Researcher: The target is a HicB family protein from Alphaproteobacteria, possibly just one domain of it, and the binder is a 64-residue minibinder.

Target sequence: MNVKHYPIIIERGENDAGEVGFGGFFPDLPGCVSGGDSLEEALLNAEKALVLHIGAMVRDGEDIPAPSRLGEIGHDQEVDEVLRALVRVDVPAKWVTVNVSMAETLLQRIDVTAREIGMTRSGFLMEAARRMVEPI

Starting binder: FHLLRNFLEYIESLPEEKQEKAREVFEEVQREYGVSIKEGETKLPKEVVPVYHESYLRIHEALR

Predicted complex (target, then binder):
């Protein structure tokens, strides 16, 4: 599981007719924006926008920017900011192919064990590695 | 609203050779939605966010 929290800035504004609206943007993710007729709508839509934006980045193999801390984001006097918040996103995993070298006898044991428990070689190796990287 | 500035920052973050195509996609999507987004104009975010979202996705598809 790869959960990240990105800060959002939500601004309030009006059109020329005096109608009020809300727009959200993520300083760490240029192009990721949301909107709504209320603060709540803009914030809820921002969750969907974040999934869409991050999903496209992952699909294309782009590096995902690390989230800024809320305290690191400056205030822009031209922005009528009404909210700063963190928005959670679960970053989808992308499978990659890698080449590894290992002892032949170990690999044979891996294949036998994986078959016995109904896993592929790759599945076995990923689970073993996960346990060593994140020993929960 | 700073949504246009934010989206232009996205385009500028792309490799220089890809930026012209990205701008073409953004303008094409604006025409399809019947929306003209200009610096200094105020449109409500609801009116323009779909243009930004579609542009973002198409730019990714075009740049693959």
């Amino acid at each position: 599981m790869n959960v990240k929290h990105y800060p959002i800035i939500i601004e309030r504004g009006e059109n020329d007719a005096g109608e009020v609206g809300f727009g959200g943007f993520f300083p760490d993710l240029p192009g990721c924006v949301s909107g709504g007729d209320s603060l709540e709508e803009a914030l809820l839509n921002a969750e969907k926008a974040l999934v869409l934006h991050i999903g496209a980045m992952v699909r294309d193999g782009e590096d995902i920017p690390a989230p800024s801390r809320l305290g690191e984001i400056g205030h822009d006097q031209e922005v009528d900011e009404v909210l700063r918040a963190l928005v959670r996103v679960d970053v989808p995993a992308k499978w990659v192919t890698v080449n590894v070298s290992m002892a032949e006898t170990l690999l044979q044991r891996i294949d036998v064990t994986a078959r016995e428990i109904g896993m592929t070689r790759s599945g076995f190796l990923m689970e073993a590695a996960r346990r060593m990287v994140e020993p929960i | 609203f700073h949504l246009l500035r934010n989206f232009l920052e996205y385009i500028e973050s792309l490799p220089e050779e890809k930026q012209e195509k990205a701008r073409e996609v953004f303008e094409e999507v604006q025409r399809e939605y019947g929306v003209s987004i200009k610096e200094g104009e105020t449109k409500l975010p609801k009116e323009v966010v779909p243009v930004y979202h579609e542009s973002y996705l198409r730019i990714h598809e075009a740049l693959r």

What is the site like?

Modeller: It spans the target's glycine-rich strands, a loop around Pro30 and a helix carrying Leu52 and His53, with acidic residues at the edges. The structures and outcomes here all come from computation, and no affinity is measured. Each round alters the parent, the best binder so far.

Researcher: With p.Tyr10His, is predicted binding tightened or loosened?

Modeller: Loosened, by the look of it. Tyr10, in the binder's first helix, lies against target Pro30 and Gly31, while histidine reaches only Pro30. A smaller, more polar ring probably covers this loop less well.

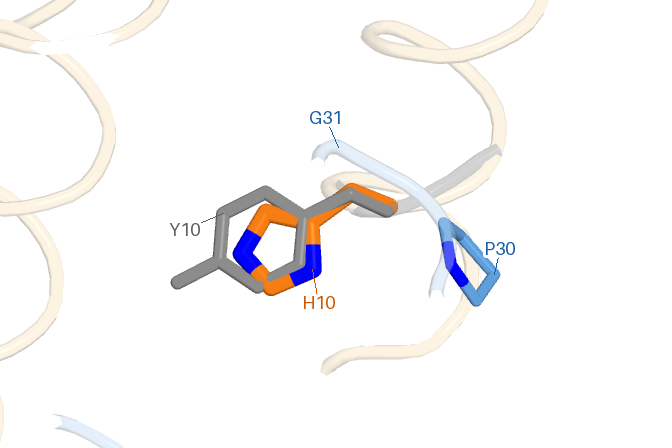
The p.Tyr10His substitution beside target Pro30 and Gly31, with the old side chain gray, the new one orange and target residues blue. Only one of the repeated predictions is pictured each time, with dashes for its possible hydrogen bonds; the description keeps to bonds found in a majority of the models.

Researcher: What's the verdict on p.Tyr56Phe?

Modeller: Unfavourable, with weaker predicted binding. In the binder's third helix, Tyr56 touches target Leu52, His53 and Ala56 and hydrogen-bonds to that histidine. Phenylalanine, lacking the hydroxyl, loses those bonds and settles toward target Gly31, Cys32 and Val33, perhaps a poorer place for the ring.

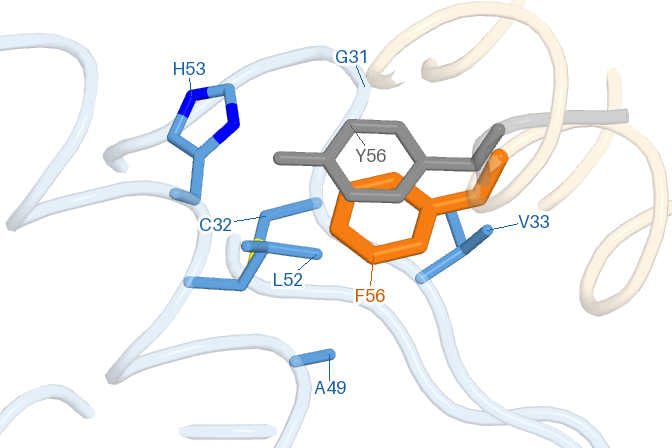
The p.Tyr56Phe substitution near target Val33, Leu52 and His53, with the old binder overlaid on the new pose.

Researcher: True or false: p.Tyr56Leu would boost the binder's affinity.

Modeller: True, predicted affinity goes up, and this becomes the parent. Leucine merely touches target His53, so tyrosine's hydrogen bonds appear dispensable. Binder Phe7 also gains contact with target Gly31, although the contacts don't fully explain the improvement.

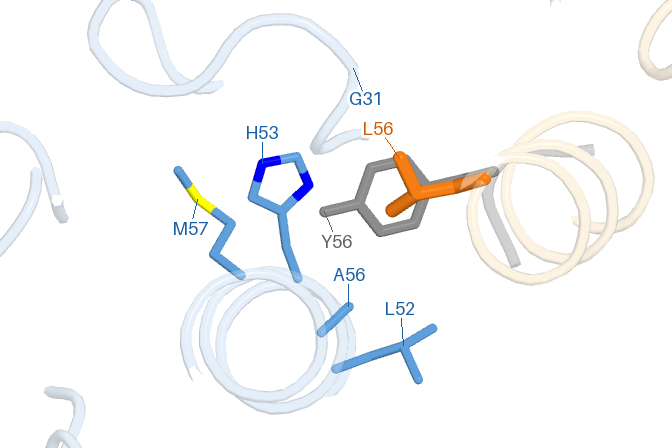
The p.Tyr56Leu substitution among target Leu52, His53 and Ala56.

Researcher: Does p.Leu44Val tighten or loosen binding?

Modeller: It loosens it in the model. Valine, in a binder loop, keeps leucine's contacts with target Asn15 and Glu19 and adds Gly21. However, binder Glu47 now approaches target Glu19, and repulsion between them may outweigh that addition.

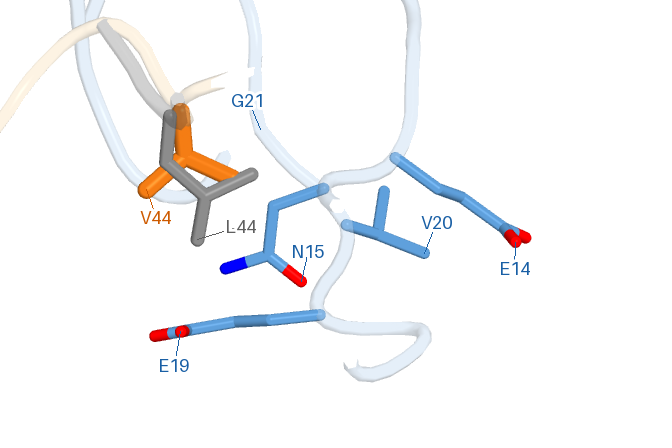
The p.Leu44Val substitution beside target Asn15, Glu19 and Gly21.

Researcher: What's the verdict on p.Asn6Phe with p.Tyr10Phe?

Modeller: Unfavourable: computed binding weakens. Binder Phe10 retains target Pro30 and Gly31. In the same helix, Phe6 loses asparagine's side-chain hydrogen bond to the target's Gly31 backbone and its contact with Pro30 and Val33. I suspect that loss, though neither substitution is tested alone.

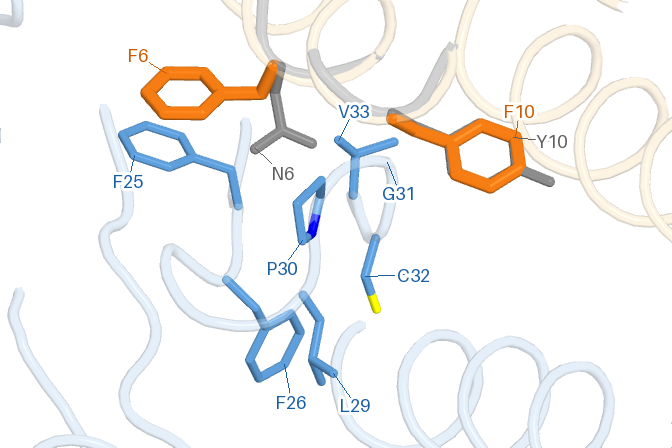
The p.Asn6Phe and p.Tyr10Phe substitutions near target Phe25, Pro30 and Gly31.

Researcher: True or false: p.Tyr10Trp plus p.Thr42Gln would raise affinity.

Modeller: True, as predicted, and both are carried forward. Binder Trp10 offers a broader ring to the same target residues, Pro30 and Gly31. Gln42, in a binder loop, keeps target Asn15 but gives up threonine's hydrogen bonds to Asp16. Better coverage by tryptophan is plausible, but the credit belongs to the pair.

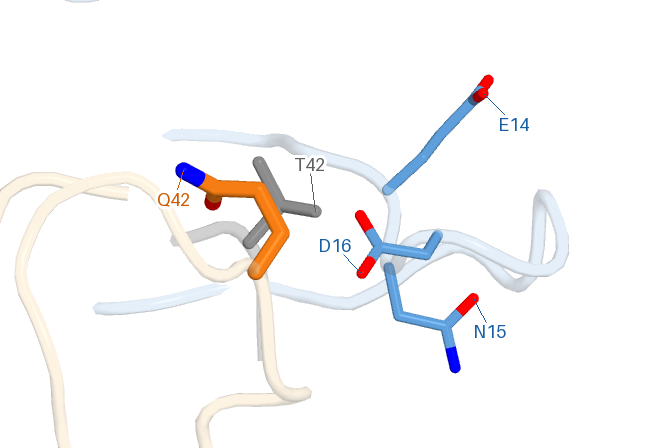
The p.Thr42Gln substitution beside target Asn15 and Asp16.

Researcher: With p.Leu3Lys and p.Asn6Gln, is binding tighter or looser?

Modeller: Much looser, the model suggests. Binder Lys3 gains a salt bridge to target Glu11, but places a charged side chain where leucine covers Gly23 and Val33. The longer binder Gln6 loses the hydrogen bond to target Gly31 and only grazes that loop. Either could be costly.

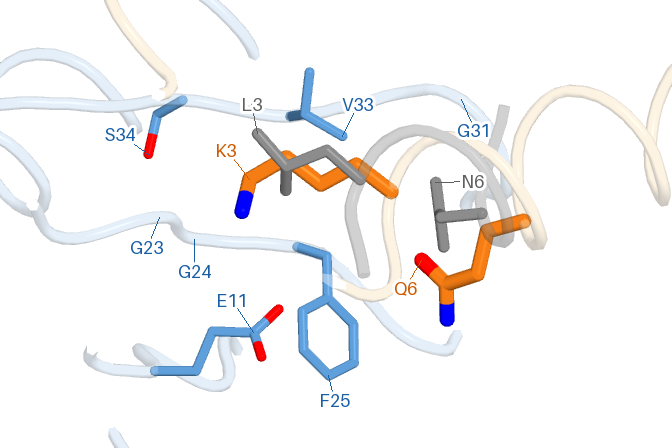
The p.Leu3Lys and p.Asn6Gln substitutions near target Glu11, Gly31 and Val33.

Researcher: And the verdict on p.Pro45Met?

Modeller: Unfavourable, with lower expected affinity. Pro45 begins the binder's third helix, resting on target Gly21, Phe22 and Gly23. Methionine keeps Phe22 but shifts toward Gly35, Gly36 and Asp37. Glycines leave the backbone exposed, and proline's compact, rigid ring may fit that flat surface better.

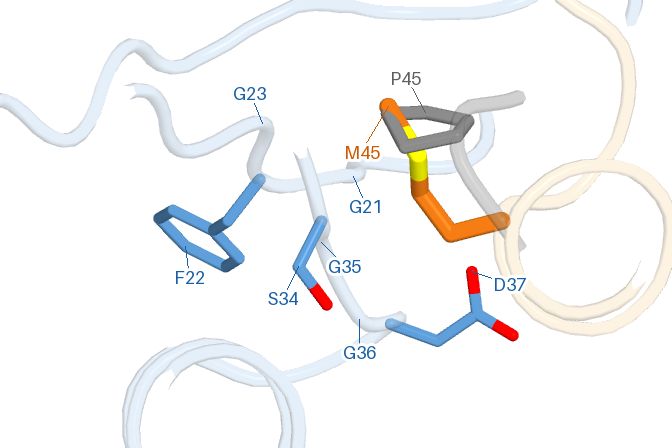
The p.Pro45Met substitution among target Phe22, Gly23, Gly35 and Asp37.

Researcher: True or false: p.Lys46Arg with p.His53Phe would boost affinity.

Modeller: False; predicted affinity stays about level, so the parent stands. The pose shifts, with binder Arg46 keeping the salt bridge to target Asp37 and reaching Glu14, Asn15 and Glu19. Binder Phe53 cannot make histidine's hydrogen bond to the target's Val33 backbone, and binder Phe1 loses strand contacts. Gains and losses may cancel.

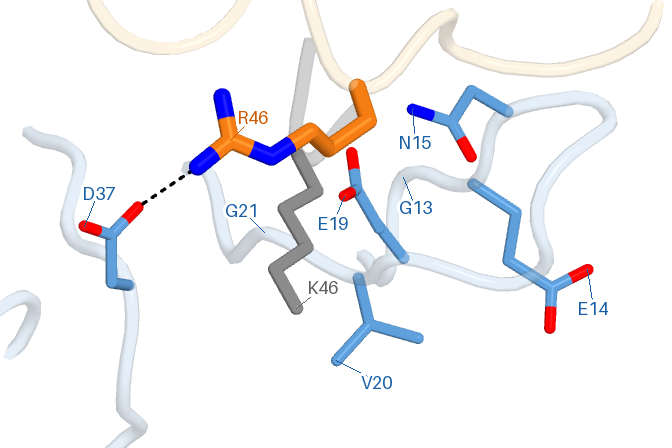
The p.Lys46Arg substitution near target Glu14, Glu19 and Asp37, with the old binder overlaid on the new pose.

Researcher: Do p.Phe1Ile and p.His60Lys tighten or loosen binding?

Modeller: They loosen it sharply in the prediction. The binder's terminal Phe1 spreads across target Glu11, Gly13, Glu14, Gly21 and Phe22, whereas isoleucine hardly reaches Glu11. Binder Lys60 forms a salt bridge with target Glu62 but lets go of Ala56, Met57 and Asp60. Both ends of the interface lose coverage.

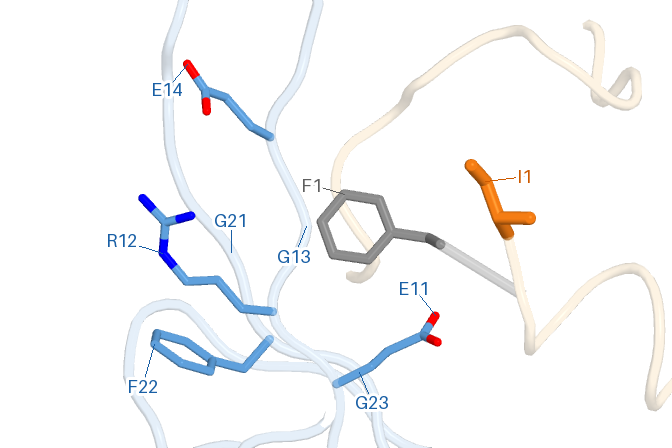
The p.Phe1Ile substitution beside target Glu11, Gly13 and Phe22.

Researcher: What's the verdict on p.Arg5Asp and p.Lys46Leu?

Modeller: Strongly unfavourable for modelled binding. Arg5, in the binder's first helix, pairs with target Asp76 and Glu78, while aspartate finds no stable partner. Binder Leu46 touches target Gly35, Gly36 and Asp37 but cannot keep lysine's salt bridge. These acidic edges seem to favour positive charge.

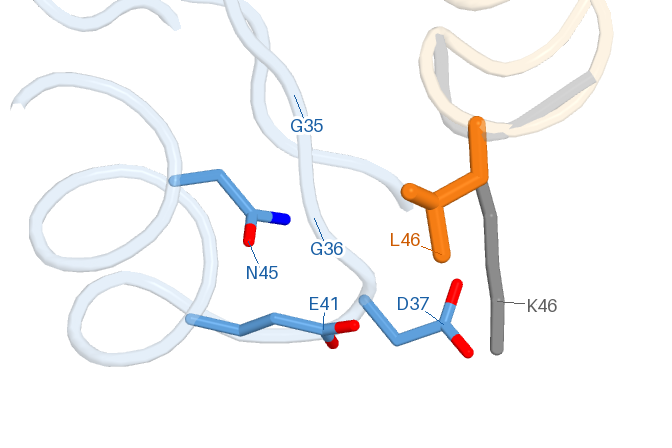
The p.Lys46Leu substitution beside target Gly35, Gly36 and Asp37.

Researcher: True or false: p.Leu56Met would improve affinity.

Modeller: False; computed affinity is about the same, and leucine stays. The flexible methionine adds target Leu52 to the His53 contact, while binder Phe7 loses target Gly31, possibly an even trade.

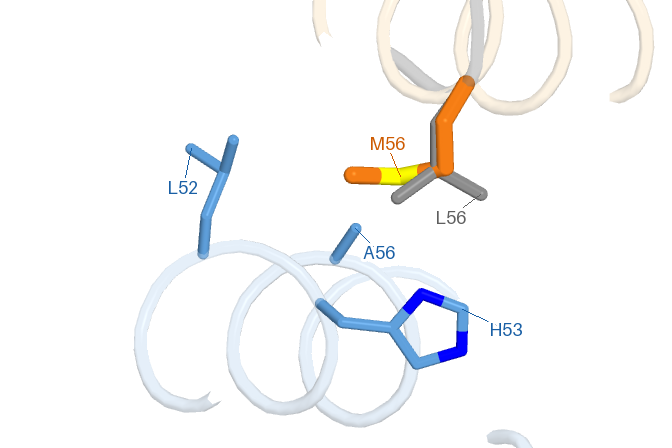
The p.Leu56Met substitution beside target Leu52 and His53.

Researcher: With p.Phe7Gln, is binding tightened or loosened?

Modeller: Greatly loosened, going by the prediction. Phe7, in the binder's first helix, rests on target Gly31, which glutamine only brushes. The pose shifts, and binder Phe1 leaves target Glu11, Gly13 and Glu14. So large an effect from so small a contact suggests the nonpolar ring helps position the helix.

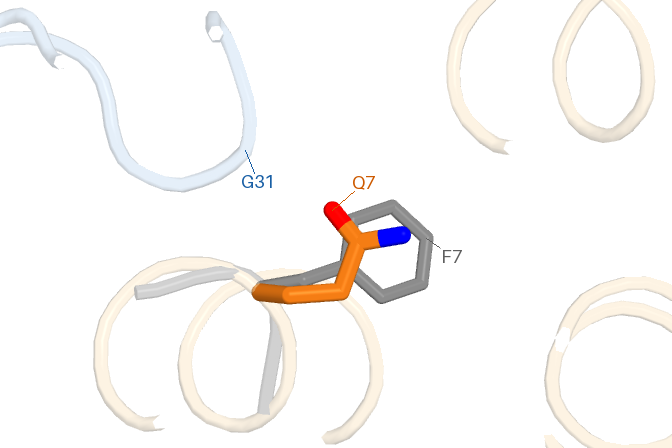
The p.Phe7Gln substitution beside target Gly31.

Researcher: What's the verdict on p.Leu56Tyr with p.His60Arg?

Modeller: Favourable: predicted binding improves, giving a new parent. Binder Tyr56 regains target Leu52 and Ala56 and its hydrogen bonds to target His53. Binder Arg60 keeps target Ala56 and Met57 and replaces histidine's hydrogen bonds with salt bridges to Asp60 and Glu62. Since tyrosine trails leucine earlier, arginine may drive the gain, but it isn't isolated.

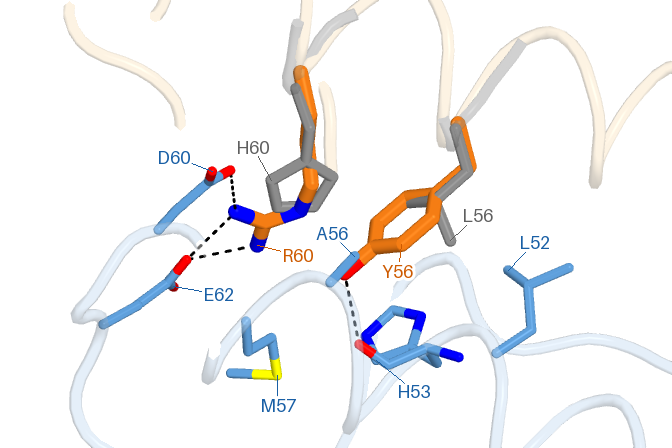
The p.Leu56Tyr and p.His60Arg substitutions near target His53, Asp60 and Glu62.

Researcher: True or false: p.Leu3Phe plus p.Arg5Ser would boost affinity.

Modeller: False; expected affinity falls steeply. Binder Phe3 keeps target Gly23 and Val33 and adds Phe25, but binder Ser5 loses the salt bridges to target Asp76 and Glu78. Binder His2 also loses contacts with target Glu11 and Glu78. Removing arginine may be the cause, though the bulkier ring could contribute.

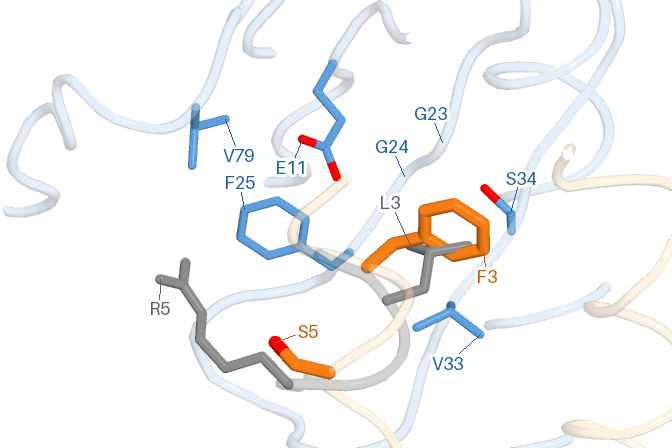
The p.Leu3Phe and p.Arg5Ser substitutions near target Glu11, Phe25 and Val33.

Researcher: Is binding tighter or looser with p.Leu44Tyr and p.Arg60Lys?

Modeller: Looser, as modelled. Binder Tyr44 leaves target Asn15 for Gly21 and a hydrogen bond to Asp37. Binder Lys60 keeps the salt bridges but loses target Met57, and binder Tyr56 loses its bond to the target's His53 backbone. Preserving the charge pairs appears insufficient.

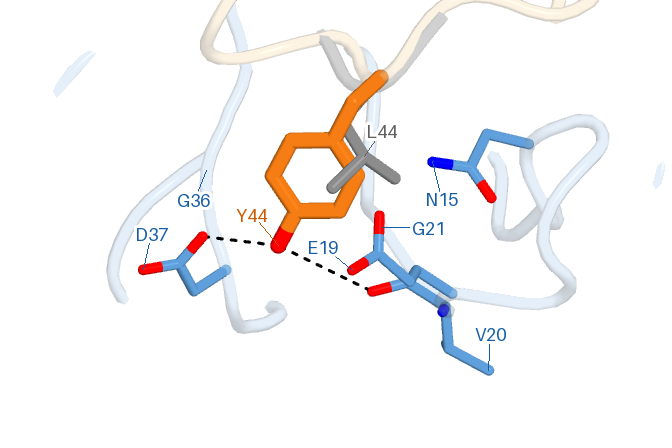
The p.Leu44Tyr substitution near target Asn15, Glu19 and Asp37.

Researcher: What's the verdict on p.Asn6His and p.Val48Thr?

Modeller: Favourable, with stronger predicted binding, so both join the parent. Binder His6 trades asparagine's side-chain bond to target Gly31 for hydrogen bonds to the Phe26 and Leu29 backbone, while touching Phe25, Pro30 and Val33. Its ring can both pack and hydrogen-bond. Binder position 48 has no lasting target contact either way, so histidine is the likelier contributor, though untested alone.

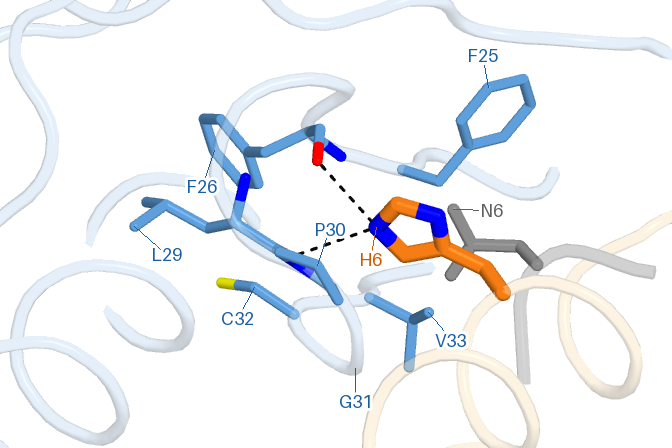
The p.Asn6His substitution among target Phe25, Phe26, Leu29 and Gly31.

Researcher: True or false: p.Leu3Met would raise affinity.

Modeller: False; affinity goes down in the model. Binder Leu3 now covers target Gly23, Gly24, Phe25 and Val33, while methionine keeps only Gly23 and Val33. Leucine's branched shape probably fills this patch better.

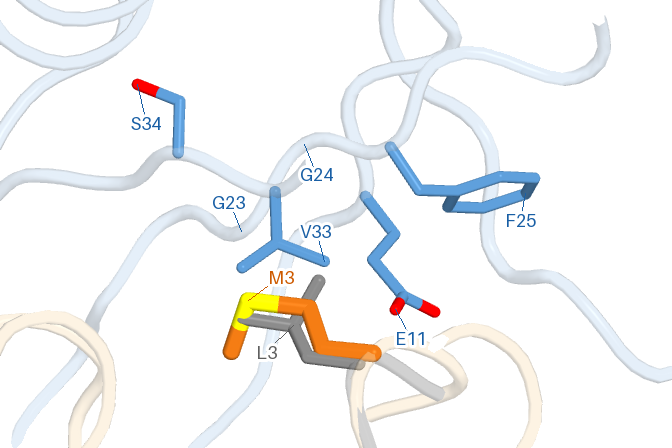
The p.Leu3Met substitution near target Gly23, Phe25 and Val33.

Researcher: With p.Phe1Leu and p.Pro45Ala, is binding tightened or loosened?

Modeller: Loosened, by the look of the prediction. Binder Leu1 picks up target Arg12 but loses Glu14 and Gly21. Binder Ala45 keeps target Gly35 but loses Phe22 and Gly23. Both smaller side chains seem to leave the strands less covered.

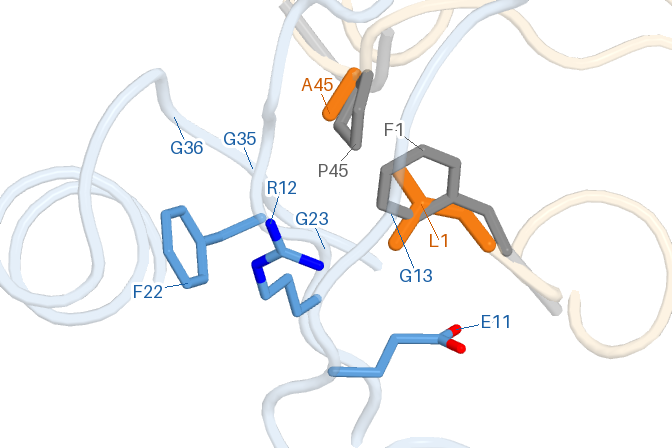
The p.Phe1Leu and p.Pro45Ala substitutions near target Gly13, Phe22 and Gly35.

Researcher: Which design comes out best overall?

Modeller: The parent carrying p.Asn6His, p.Tyr10Trp, p.Thr42Gln, p.Val48Thr and p.His60Arg, with position 56 back to tyrosine. Its predicted binding is far better than the starting binder's, and the modelled interface is confident.

Its sequence is: FHLLRHFLEWIESLPEEKQEKAREVFEEVQREYGVSIKEGEQKLPKETVPVYHESYLRIREALR

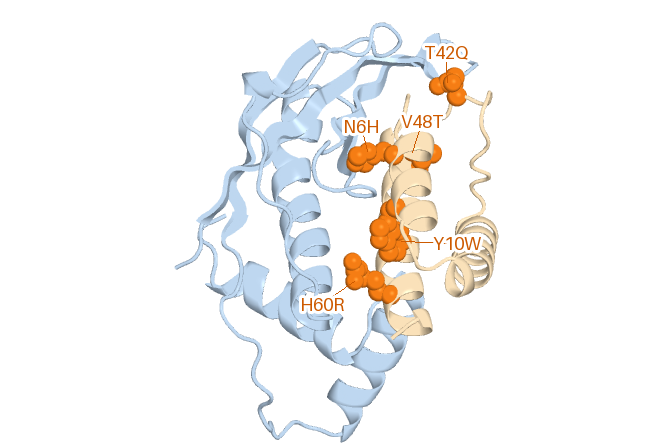
The final complex, with the target pale blue, the binder pale orange and side chains that differ from the start as orange spheres.

Researcher: So what does this target want from a binder?

Modeller: The predictions favour close nonpolar coverage of its glycine-rich strands, supplied by binder Phe1, Leu3 and Pro45, with Leu44 alongside. At the target's Pro30 loop, they favour a binder ring that can hydrogen-bond at position 6, phenylalanine at 7 and a large aromatic at 10. Against the target helix, binder position 56 accepts leucine, methionine or tyrosine, but fares worse with phenylalanine.

Around the edges, they favour positive charge: binder Arg5 by target Asp76, Lys46 by target Asp37, and Arg60 by target Asp60 and Glu62. Several of these preferences rest on paired substitutions, so they remain inferences. They argue against removing those charges, shrinking or reshaping the side chains on the strands, or making binder positions 3 and 7 polar.